# Designing a minibinder for ribosomal protein L17

The target is 50S ribosomal protein L17 from Candidatus Roizmanbacteria.

Target sequence: MRHGVKKIKFRSGRDANKMLMRKLAVNFIRNAKIETTLSKAKVLKSVVEKLVEKAKVENEANKNYLLKNFTDKKIVAMIFKDVGQTLKDKVGGYVRIVKLGARHSDGTAMARLEWVYPVVTVKEKLETKKETKLKEDKSTSHSGKRTK

Starting binder: SNEFLIDLIQEFMQDMIDKREDFMRELEEGGFSEEERKENIMDFMNFMMNKIMKFIKLVMDYIKEQQ

In silico complex, binder last:
Amino acid sequence: MRHGVKKIKFRSGRDANKMLMRKLAVNFIRNAKIETTLSKAKVLKSVVEKLVEKAKVENEANKNYLLKNFTDKKIVAMIFKDVGQTLKDKVGGYVRIVKLGARHSDGTAMARLEWVYPVVTVKEKLETKKETKLKEDKSTSHSGKRTK
Amino acid sequence: SNEFLIDLIQEFMQDMIDKREDFMRELEEGGFSEEERKENIMDFMNFMMNKIMKFIKLVMDYIKEQQ
Repeated sequence: MRHGVKKIKFRSGRDANKMLMRKLAVNFIRNAKIETTLSKAKVLKSVVEKLVEKAKVENEANKNYLLKNFTDKKIVAMIFKDVGQTLKDKVGGYVRIVKLGARHSDGTAMARLEWVYPVVTVKEKLETKKETKLKEDKSTSHSGKRTK
Repeated sequence: SNEFLIDLIQEFMQDMIDKREDFMRELEEGGFSEEERKENIMDFMNFMMNKIMKFIKLVMDYIKEQQ
């Protein structure tokens, strides 16, 4: 005890494997699907469902948690509005695993993660807004309309 | 995709930077003897190296699984 050196305790911080899984879960929420190994899909299902539970209740803690994962305030707002609203009346079972069989290269069991309910993706919403904005701008820029 | 891996690496690097900053602050504020400073720095370097090596393995394993 008296011979021990005074030591700084190191925080382990974020586990790198959890960091990877969170990034994959974020990617799923953006794209509405992800293909990965079956073992990762099982973990991702749990991680995604935890994110969904936070999206169903809009408070400062949940907002900050989602901002850390997504980094864009507009995307986080869309998640609360679309994912949270679509799933607010559901109790678990938001995501399902579809087995895809073995991968040719090494025989690893593969799977796809999917929403159980029709959730509009953040990517689809952003693309729709961009397309509408471009269409509106072109219409305003031309004094007359042409039919193709 | 490259953007996914870049984002993951950037988050890991930021976590390592934050840990170094926290460690340096505690080292300066803790009133350590010179022997205590040396030992804490060595322990921190080993801790950081371990985390970096595990992260590199994780990334390499992920890349192989995507092939």

All structures and outcomes below are predictions from a structural model, plausible but unverified by experiment.

## Round 1

How does the starting binder fare with leucine in place of Phe4 in its first helix and valine in place of Phe55 in its second?

Result: The modelled interface deteriorates, and the binder has no reliable placement. Phe4 rests against the target's Leu20, Lys23 and Leu24, and Phe55 against its Ala16. Smaller side chains probably cover this helical surface less well, though either replacement could be responsible.

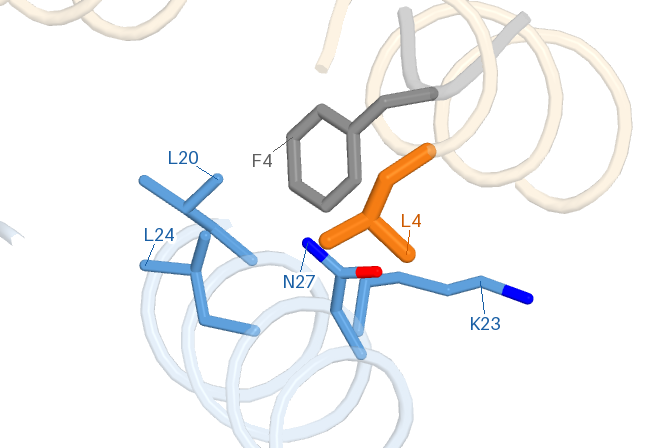
Leucine in place of Phe4, overlaid on the earlier pose near the target's Leu20, Lys23 and Leu24, with the old side chain gray, the new one orange and target residues blue. Here and below, any dashes link polar atoms that lie close in one sampled model; the discussion ignores those that don't recur across predictions.

## Round 2

What follows from alanine in place of Glu11, in the binder's first helix?

Result: The modelled interface deteriorates, leaving the pose uncertain. Glu11 forms salt bridges with the target's Arg14, Arg22 and Lys23 and lies against its Met19. Alanine has neither the charge nor the reach to serve this positive cluster, which likely explains the loss.

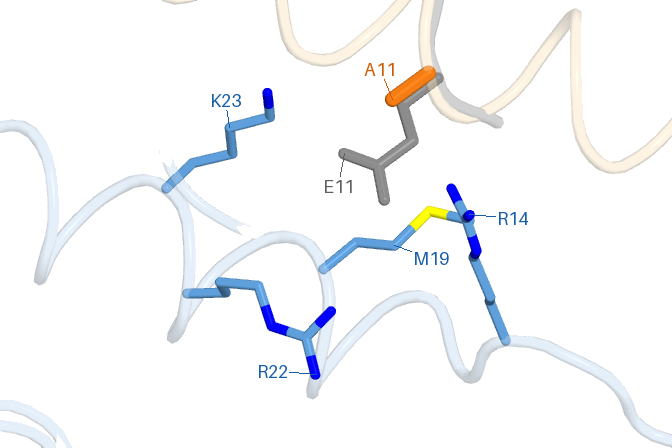
Alanine in place of Glu11, with the target's Arg14, Met19, Arg22 and Lys23.

## Round 3

What does glutamate in place of Gln66 do at the end of the binder's second helix?

Result: The modelled interface improves, and this design becomes the running best. Glutamine only grazes the target's Arg103. Glutamate hydrogen-bonds to the target's Thr36, pairs with its Lys40 and makes a backbone hydrogen bond to Arg103. Adding negative charge at nearly the same size appears to secure the helix end.

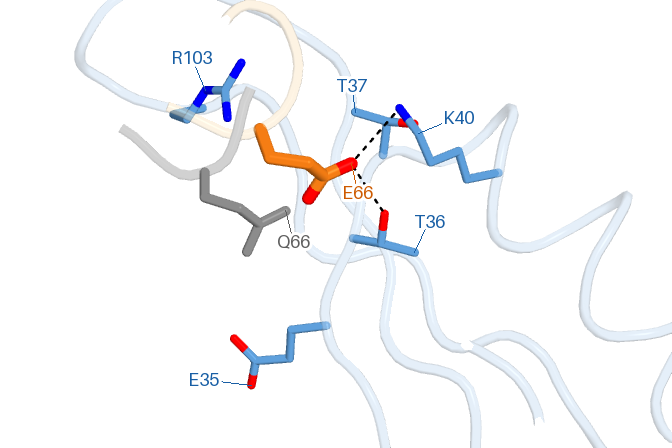
Glutamate in place of Gln66, with the target's Thr36, Lys40 and Arg103.

## Round 4

How does the binder's second helix take arginine in place of Glu36 and isoleucine in place of Tyr62?

Result: The modelled interface deteriorates sharply, and no dependable pose emerges. Glu36 lies along the target's Val5 and Lys6, bonding to the latter's backbone, while Tyr62 covers the target's Leu20, Leu24 and Lys40. Arginine may be repelled by the lysine-rich loop, and isoleucine may be too short, but their effects cannot be separated.

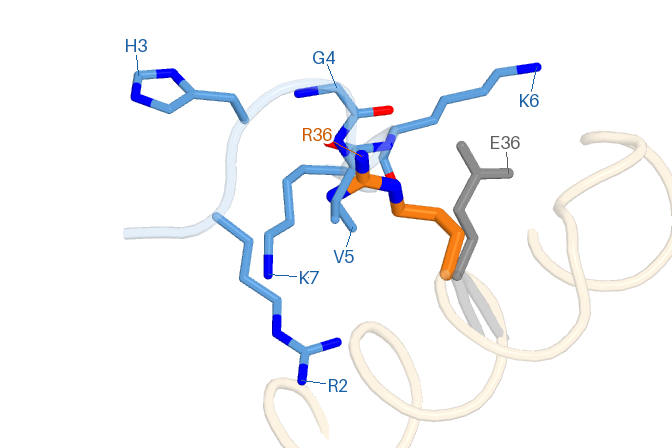
Arginine in place of Glu36, overlaid on the earlier pose near the target's Val5, Lys6 and Lys7.

## Round 5

What happens with asparagine in place of Leu8 in the binder's first helix and tryptophan in place of Phe47 in its second?

Result: Here the modelled interface deteriorates severely, with the binder's position unresolved. Leu8 nestles against the target's Met19, Leu20 and Lys23, and Phe47 meets its Phe10. A polar amide on a greasy patch could be costly, as could a bulkier ring.

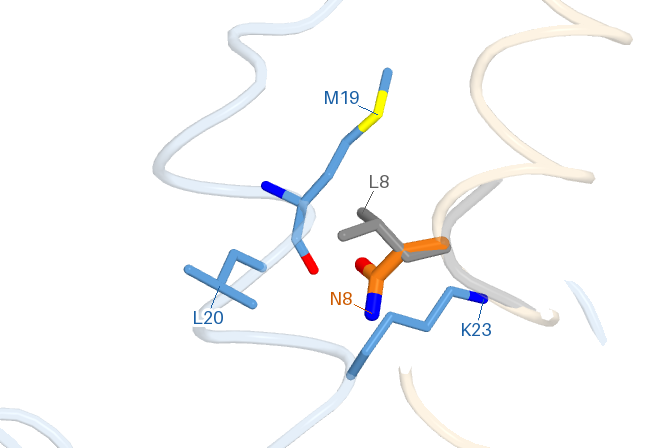
Asparagine in place of Leu8, overlaid on the earlier pose near the target's Met19, Leu20 and Lys23.

## Round 6

What is the effect of glycine in place of Glu65, late in the binder's second helix?

Result: The modelled interface deteriorates. Glycine keeps the backbone hydrogen bond to the target's Arg103 but gives up the contact with its Thr37 and the salt bridge to its Lys40. The side chain therefore seems to matter, and glycine may also loosen the helix.

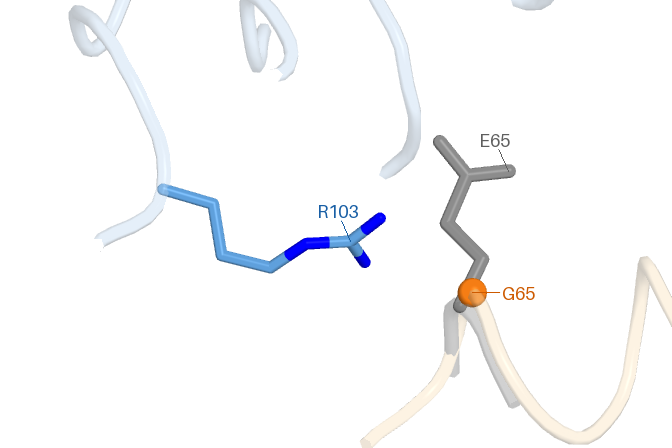
Glycine in place of Glu65 near the target's Arg103, with the old binder overlaid on the new pose.

## Round 7

How does the binder fare with leucine in place of Glu66?

Result: With leucine, the modelled interface deteriorates. The links to the target's Thr36, Lys40 and Arg103 disappear, and leucine finds no lasting partner. Together with round 3, this suggests that the site rewards negative charge more than bulk.

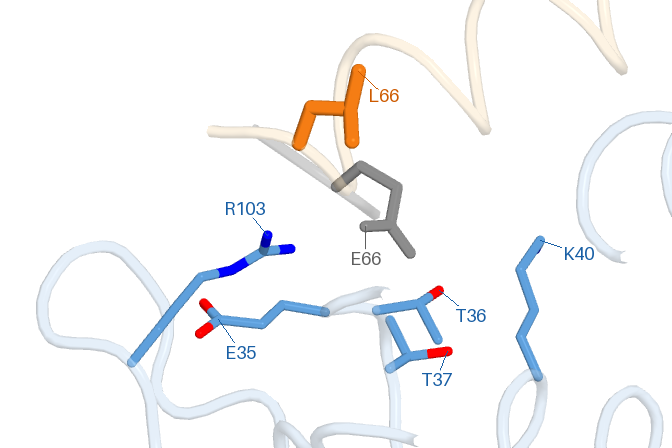
Leucine in place of Glu66, with the target's Thr36, Lys40 and Arg103.

## Round 8

What comes of isoleucine in place of the binder's Leu8?

Result: The modelled interface deteriorates greatly, and the pose becomes unreliable. Isoleucine is also hydrophobic, but it branches closer to the backbone and suits helices less well. The fit against the target's Met19, Leu20 and Lys23 apparently depends on shape as well as greasiness.

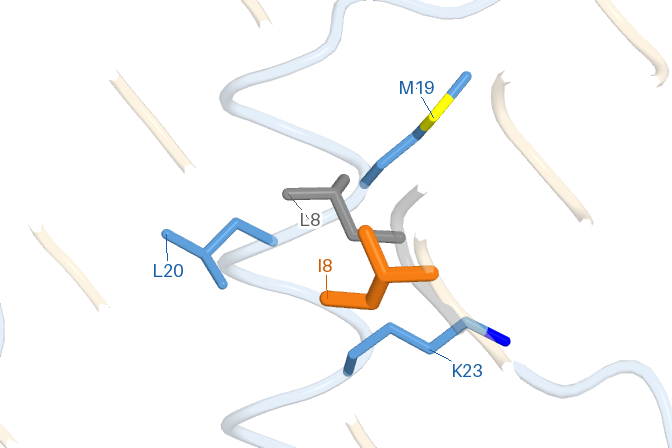
Isoleucine in place of Leu8, with the target's Met19, Leu20 and Lys23.

## Round 9

What does leucine in place of Lys19 do in the binder's first helix?

Result: The modelled interface improves, making this the running best. Lysine touches the target's Ser12, whereas leucine settles against its Arg11 and Gly13. The binder's Asp15 also gains a hydrogen bond to the backbone of the target's Arg14. Removing a positive charge plausibly lets the helix sit more comfortably beside this arginine-rich loop.

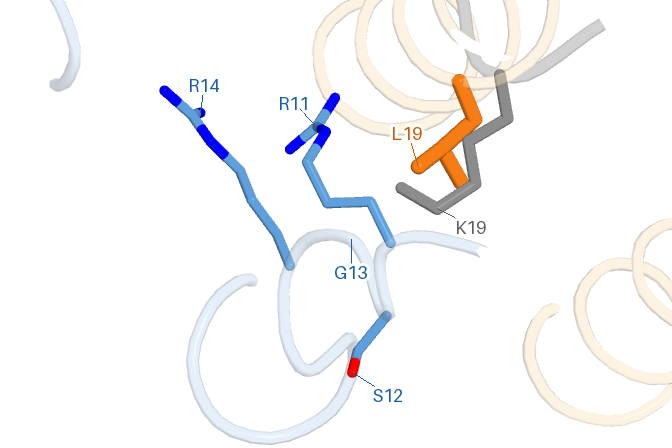
Leucine in place of Lys19, with the target's Arg11, Ser12, Gly13 and Arg14.

## Round 10

What if the binder's first helix carries glutamate in place of Asp15 and lysine in place of Leu19?

Result: The modelled interface deteriorates. Glu15 keeps the bond to the backbone of the target's Arg14 and adds a salt bridge to that residue. Lys19 bonds to the backbone of the target's Arg11, but leucine's snug contacts vanish, as does the salt bridge from the binder's Asp22 to Arg11. Round 9 makes lysine the likelier cause, though glutamate is not tested alone.

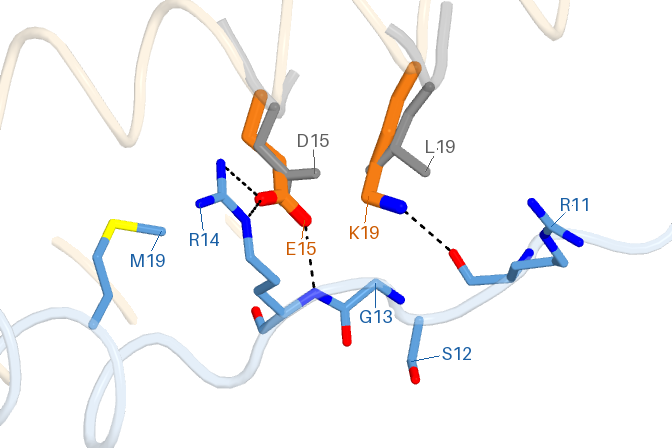
Glutamate in place of Asp15 and lysine in place of Leu19, with the target's Arg11, Gly13 and Arg14.

## Round 11

How does the binder respond to arginine in place of Tyr62?

Result: The modelled interface deteriorates markedly, and the binder cannot be placed with confidence. The ring covering the target's Leu20 and Leu24 gives way to a positive charge near its Lys40. This design seems unable to absorb that exchange.

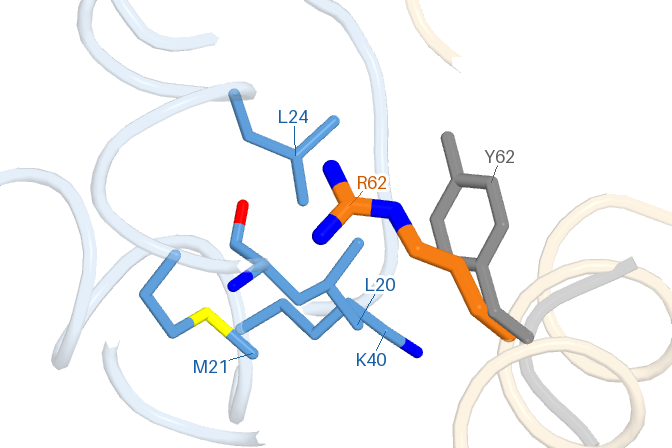
Arginine in place of Tyr62, overlaid on the earlier pose near the target's Leu20, Leu24 and Lys40.

## Round 12

What follows from tyrosine in place of Phe4 and lysine in place of Glu26, both in the binder's first helix?

Result: The modelled interface improves, and both replacements enter the running best. Tyr4 keeps the ring against the target's Lys23 and Leu24 and extends to its Asn27. Lys26 preserves the contact with the target's Ile8 and adds a hydrogen bond to the backbone of its Lys9. Each extends an existing foothold, so neither can take sole credit.

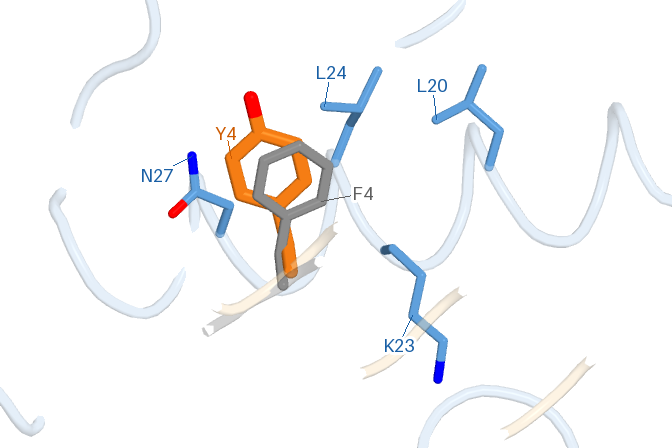
Tyrosine in place of Phe4, with the target's Lys23, Leu24 and Asn27.

## Round 13

What does arginine in place of Tyr62 do in the current running best?

Result: The modelled interface is about unchanged, so tyrosine stays. Arginine leaves the target's Leu20 and Lys40, keeps its Leu24, and reaches its Ile34 and the backbone of its Glu35. The binder's Glu65 and Glu66 lose hydrogen bonds, perhaps offsetting those gains. The contrast with round 11 suggests that the round 12 replacements make the binder more tolerant here.

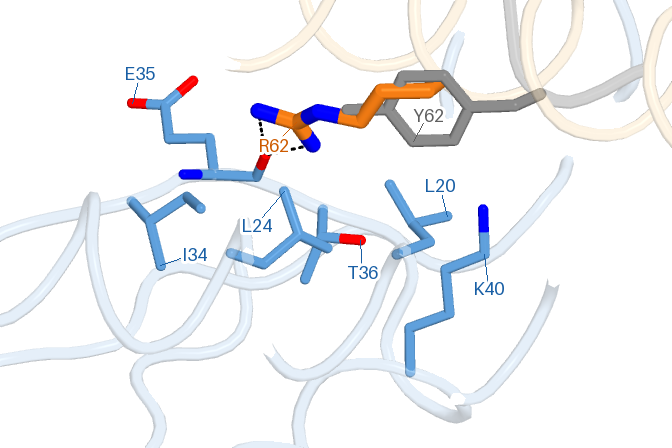
Arginine in place of Tyr62, with the target's Leu24, Ile34 and Glu35.

## Round 14

What is the effect of histidine in place of Phe44, in the binder's second helix?

Result: The modelled interface holds roughly steady, and the replacement is not kept. Both rings lean on the target's Phe10, so a smaller, more polar ring appears to suffice.

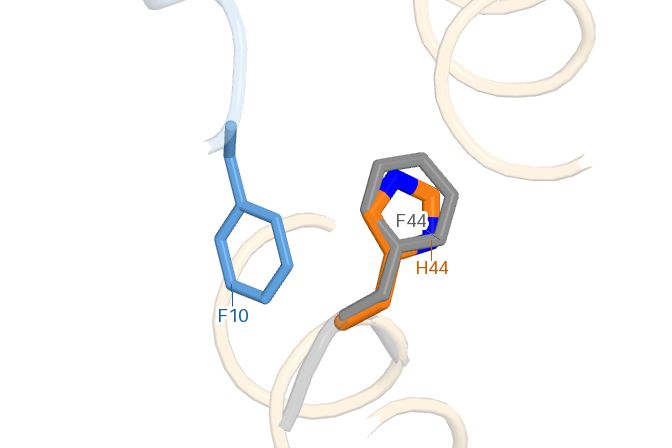
Histidine in place of Phe44, with the target's Phe10.

## Round 15

How does the binder's second helix fare with serine in place of Glu39 and arginine in place of Tyr62?

Result: Little changes in the quality of the modelled interface, and the running best stands. Arg62 behaves as in round 13. Serine loses the salt bridge to the target's Lys7 and only brushes its Val5, which suggests that Glu39 contributes little in this setting.

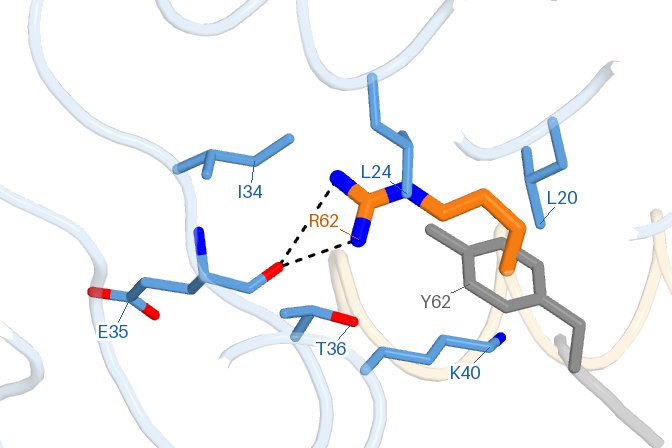
Arginine in place of Tyr62, with the target's Leu24, Ile34, Glu35 and Lys40.

## Round 16

What happens with methionine in place of the binder's Glu11?

Result: The modelled interface deteriorates steeply. Methionine still lies against the target's Met19 and Lys23, but the salt bridges to its Arg14, Arg22 and Lys23 are gone. Since both a short and a long neutral side chain fare worse, charge is probably what matters here.

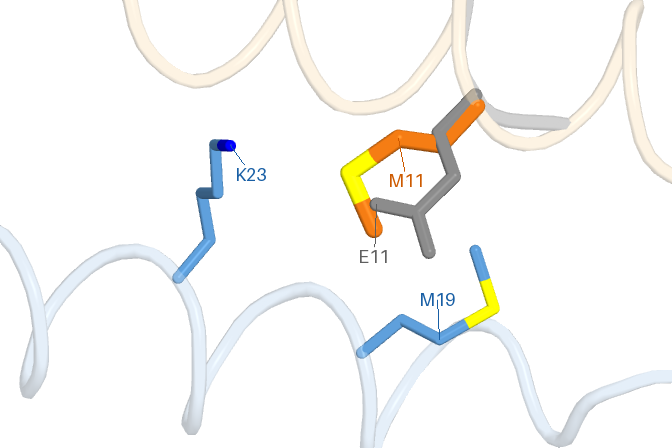
Methionine in place of Glu11 near the target's Met19 and Lys23, with the old binder overlaid on the new pose.

## Round 17

What comes of methionine in place of Phe12, in the binder's first helix?

Result: The modelled interface deteriorates. Phenylalanine only skims the target's Met19, while methionine makes fuller contact with it and with the target's Ala16. These contacts do not explain the outcome, though the ring might support the binder's own fold.

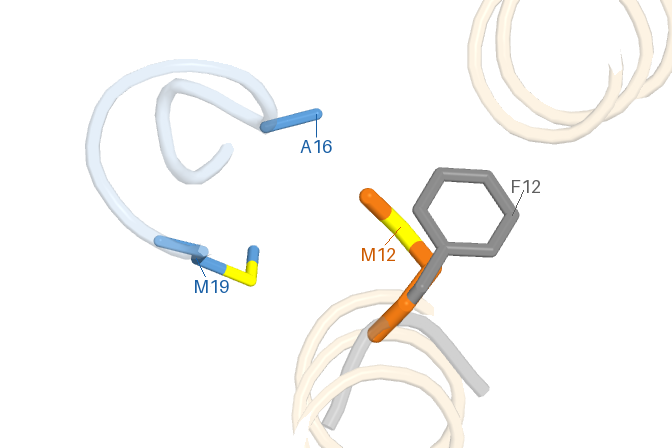
Methionine in place of Phe12, with the target's Ala16 and Met19.

## Round 18

What do glutamate in place of Asp7 and leucine in place of Asp15 do in the binder's first helix?

Result: Together, they make the modelled interface deteriorate. Asp7 rests against the target's Lys23, and Glu7 forms salt bridges with both it and the target's Arg30. Leu15, however, largely withdraws from the target's Gly13, Arg14 and Met19 and cannot bond to the Arg14 backbone. The binder's Glu11 also loses the target's Arg22. These losses may outweigh the gains, but neither replacement is isolated.

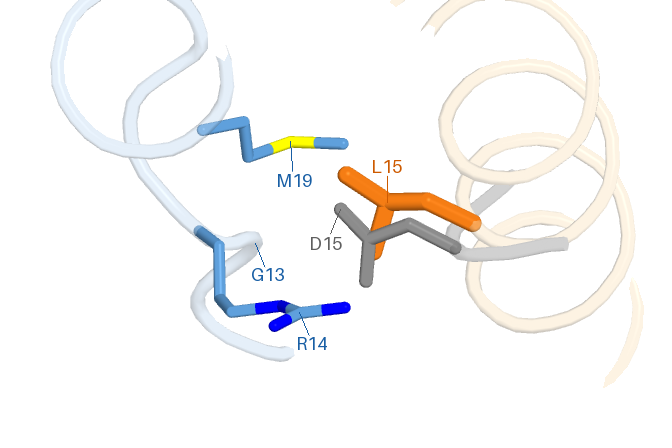
Leucine in place of Asp15, with the target's Gly13, Arg14 and Met19.

## Round 19

How does the binder fare with tryptophan in place of Tyr62?

Result: The modelled interface deteriorates. Tryptophan retains the target's Leu20, Leu24 and Lys40 and also reaches its Thr36, but the binder's Glu66 loses both Thr36 and Lys40. The larger ring seems to displace a useful neighbour.

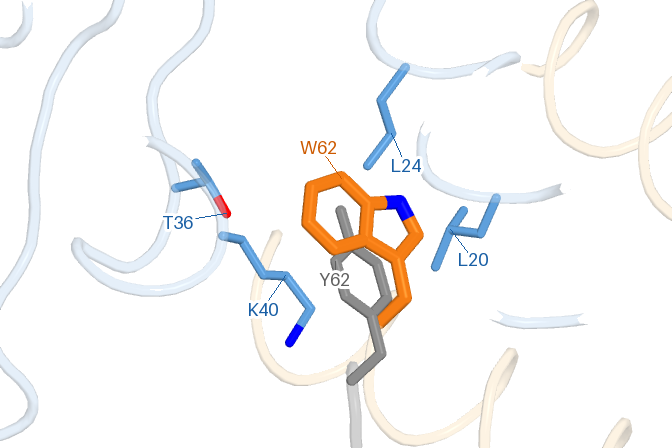
Tryptophan in place of Tyr62, with the target's Leu20, Leu24, Thr36 and Lys40.

## What this target wants

The best design comes from round 12 and carries tyrosine in place of Phe4, leucine in place of Lys19, lysine in place of Glu26 and glutamate in place of Gln66. Its interface is confidently modelled and far better than the starting one.

Final binder: SNEYLIDLIQEFMQDMIDLREDFMRKLEEGGFSEEERKENIMDFMNFMMNKIMKFIKLVMDYIKEEQ

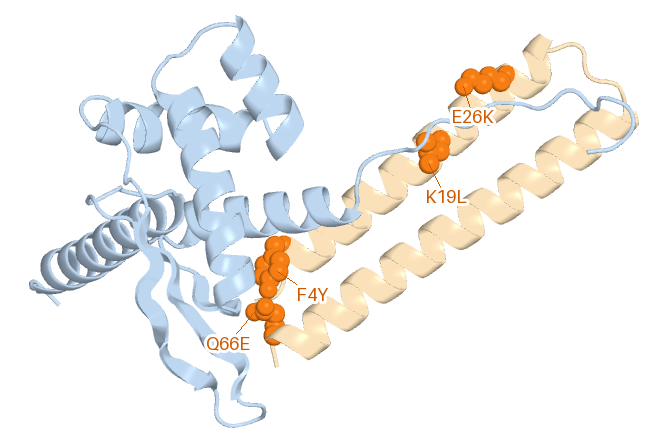
The final complex, with the target pale blue, the binder pale orange and side chains that differ from the start as orange spheres.

The predictions favor acidic side chains facing the target's positive sites: the binder's Glu11 at Arg14, Arg22 and Lys23, and its Glu65 and Glu66 at Lys40. Neutral residues fare worse at each of these positions.

They also favor well-fitted hydrophobic cover on the target's helix around Leu20 and Leu24, supplied by the binder's Leu8 and rings at positions 4 and 62. Isoleucine at 8 and tryptophan at 62 are best avoided, and arginine at 62 is at best neutral.

Along the target's loop from Lys6 to Arg14, the favored design has leucine rather than lysine at binder position 19, rings at 23, 44 and 47 against the target's Phe10, and polar side chains such as Asp15, Lys26 and Asn40 bonding to the backbone. Several of these are never varied alone, so their individual importance is less certain. Throughout, the predictions favor matching charge and shape over simply adding contacts.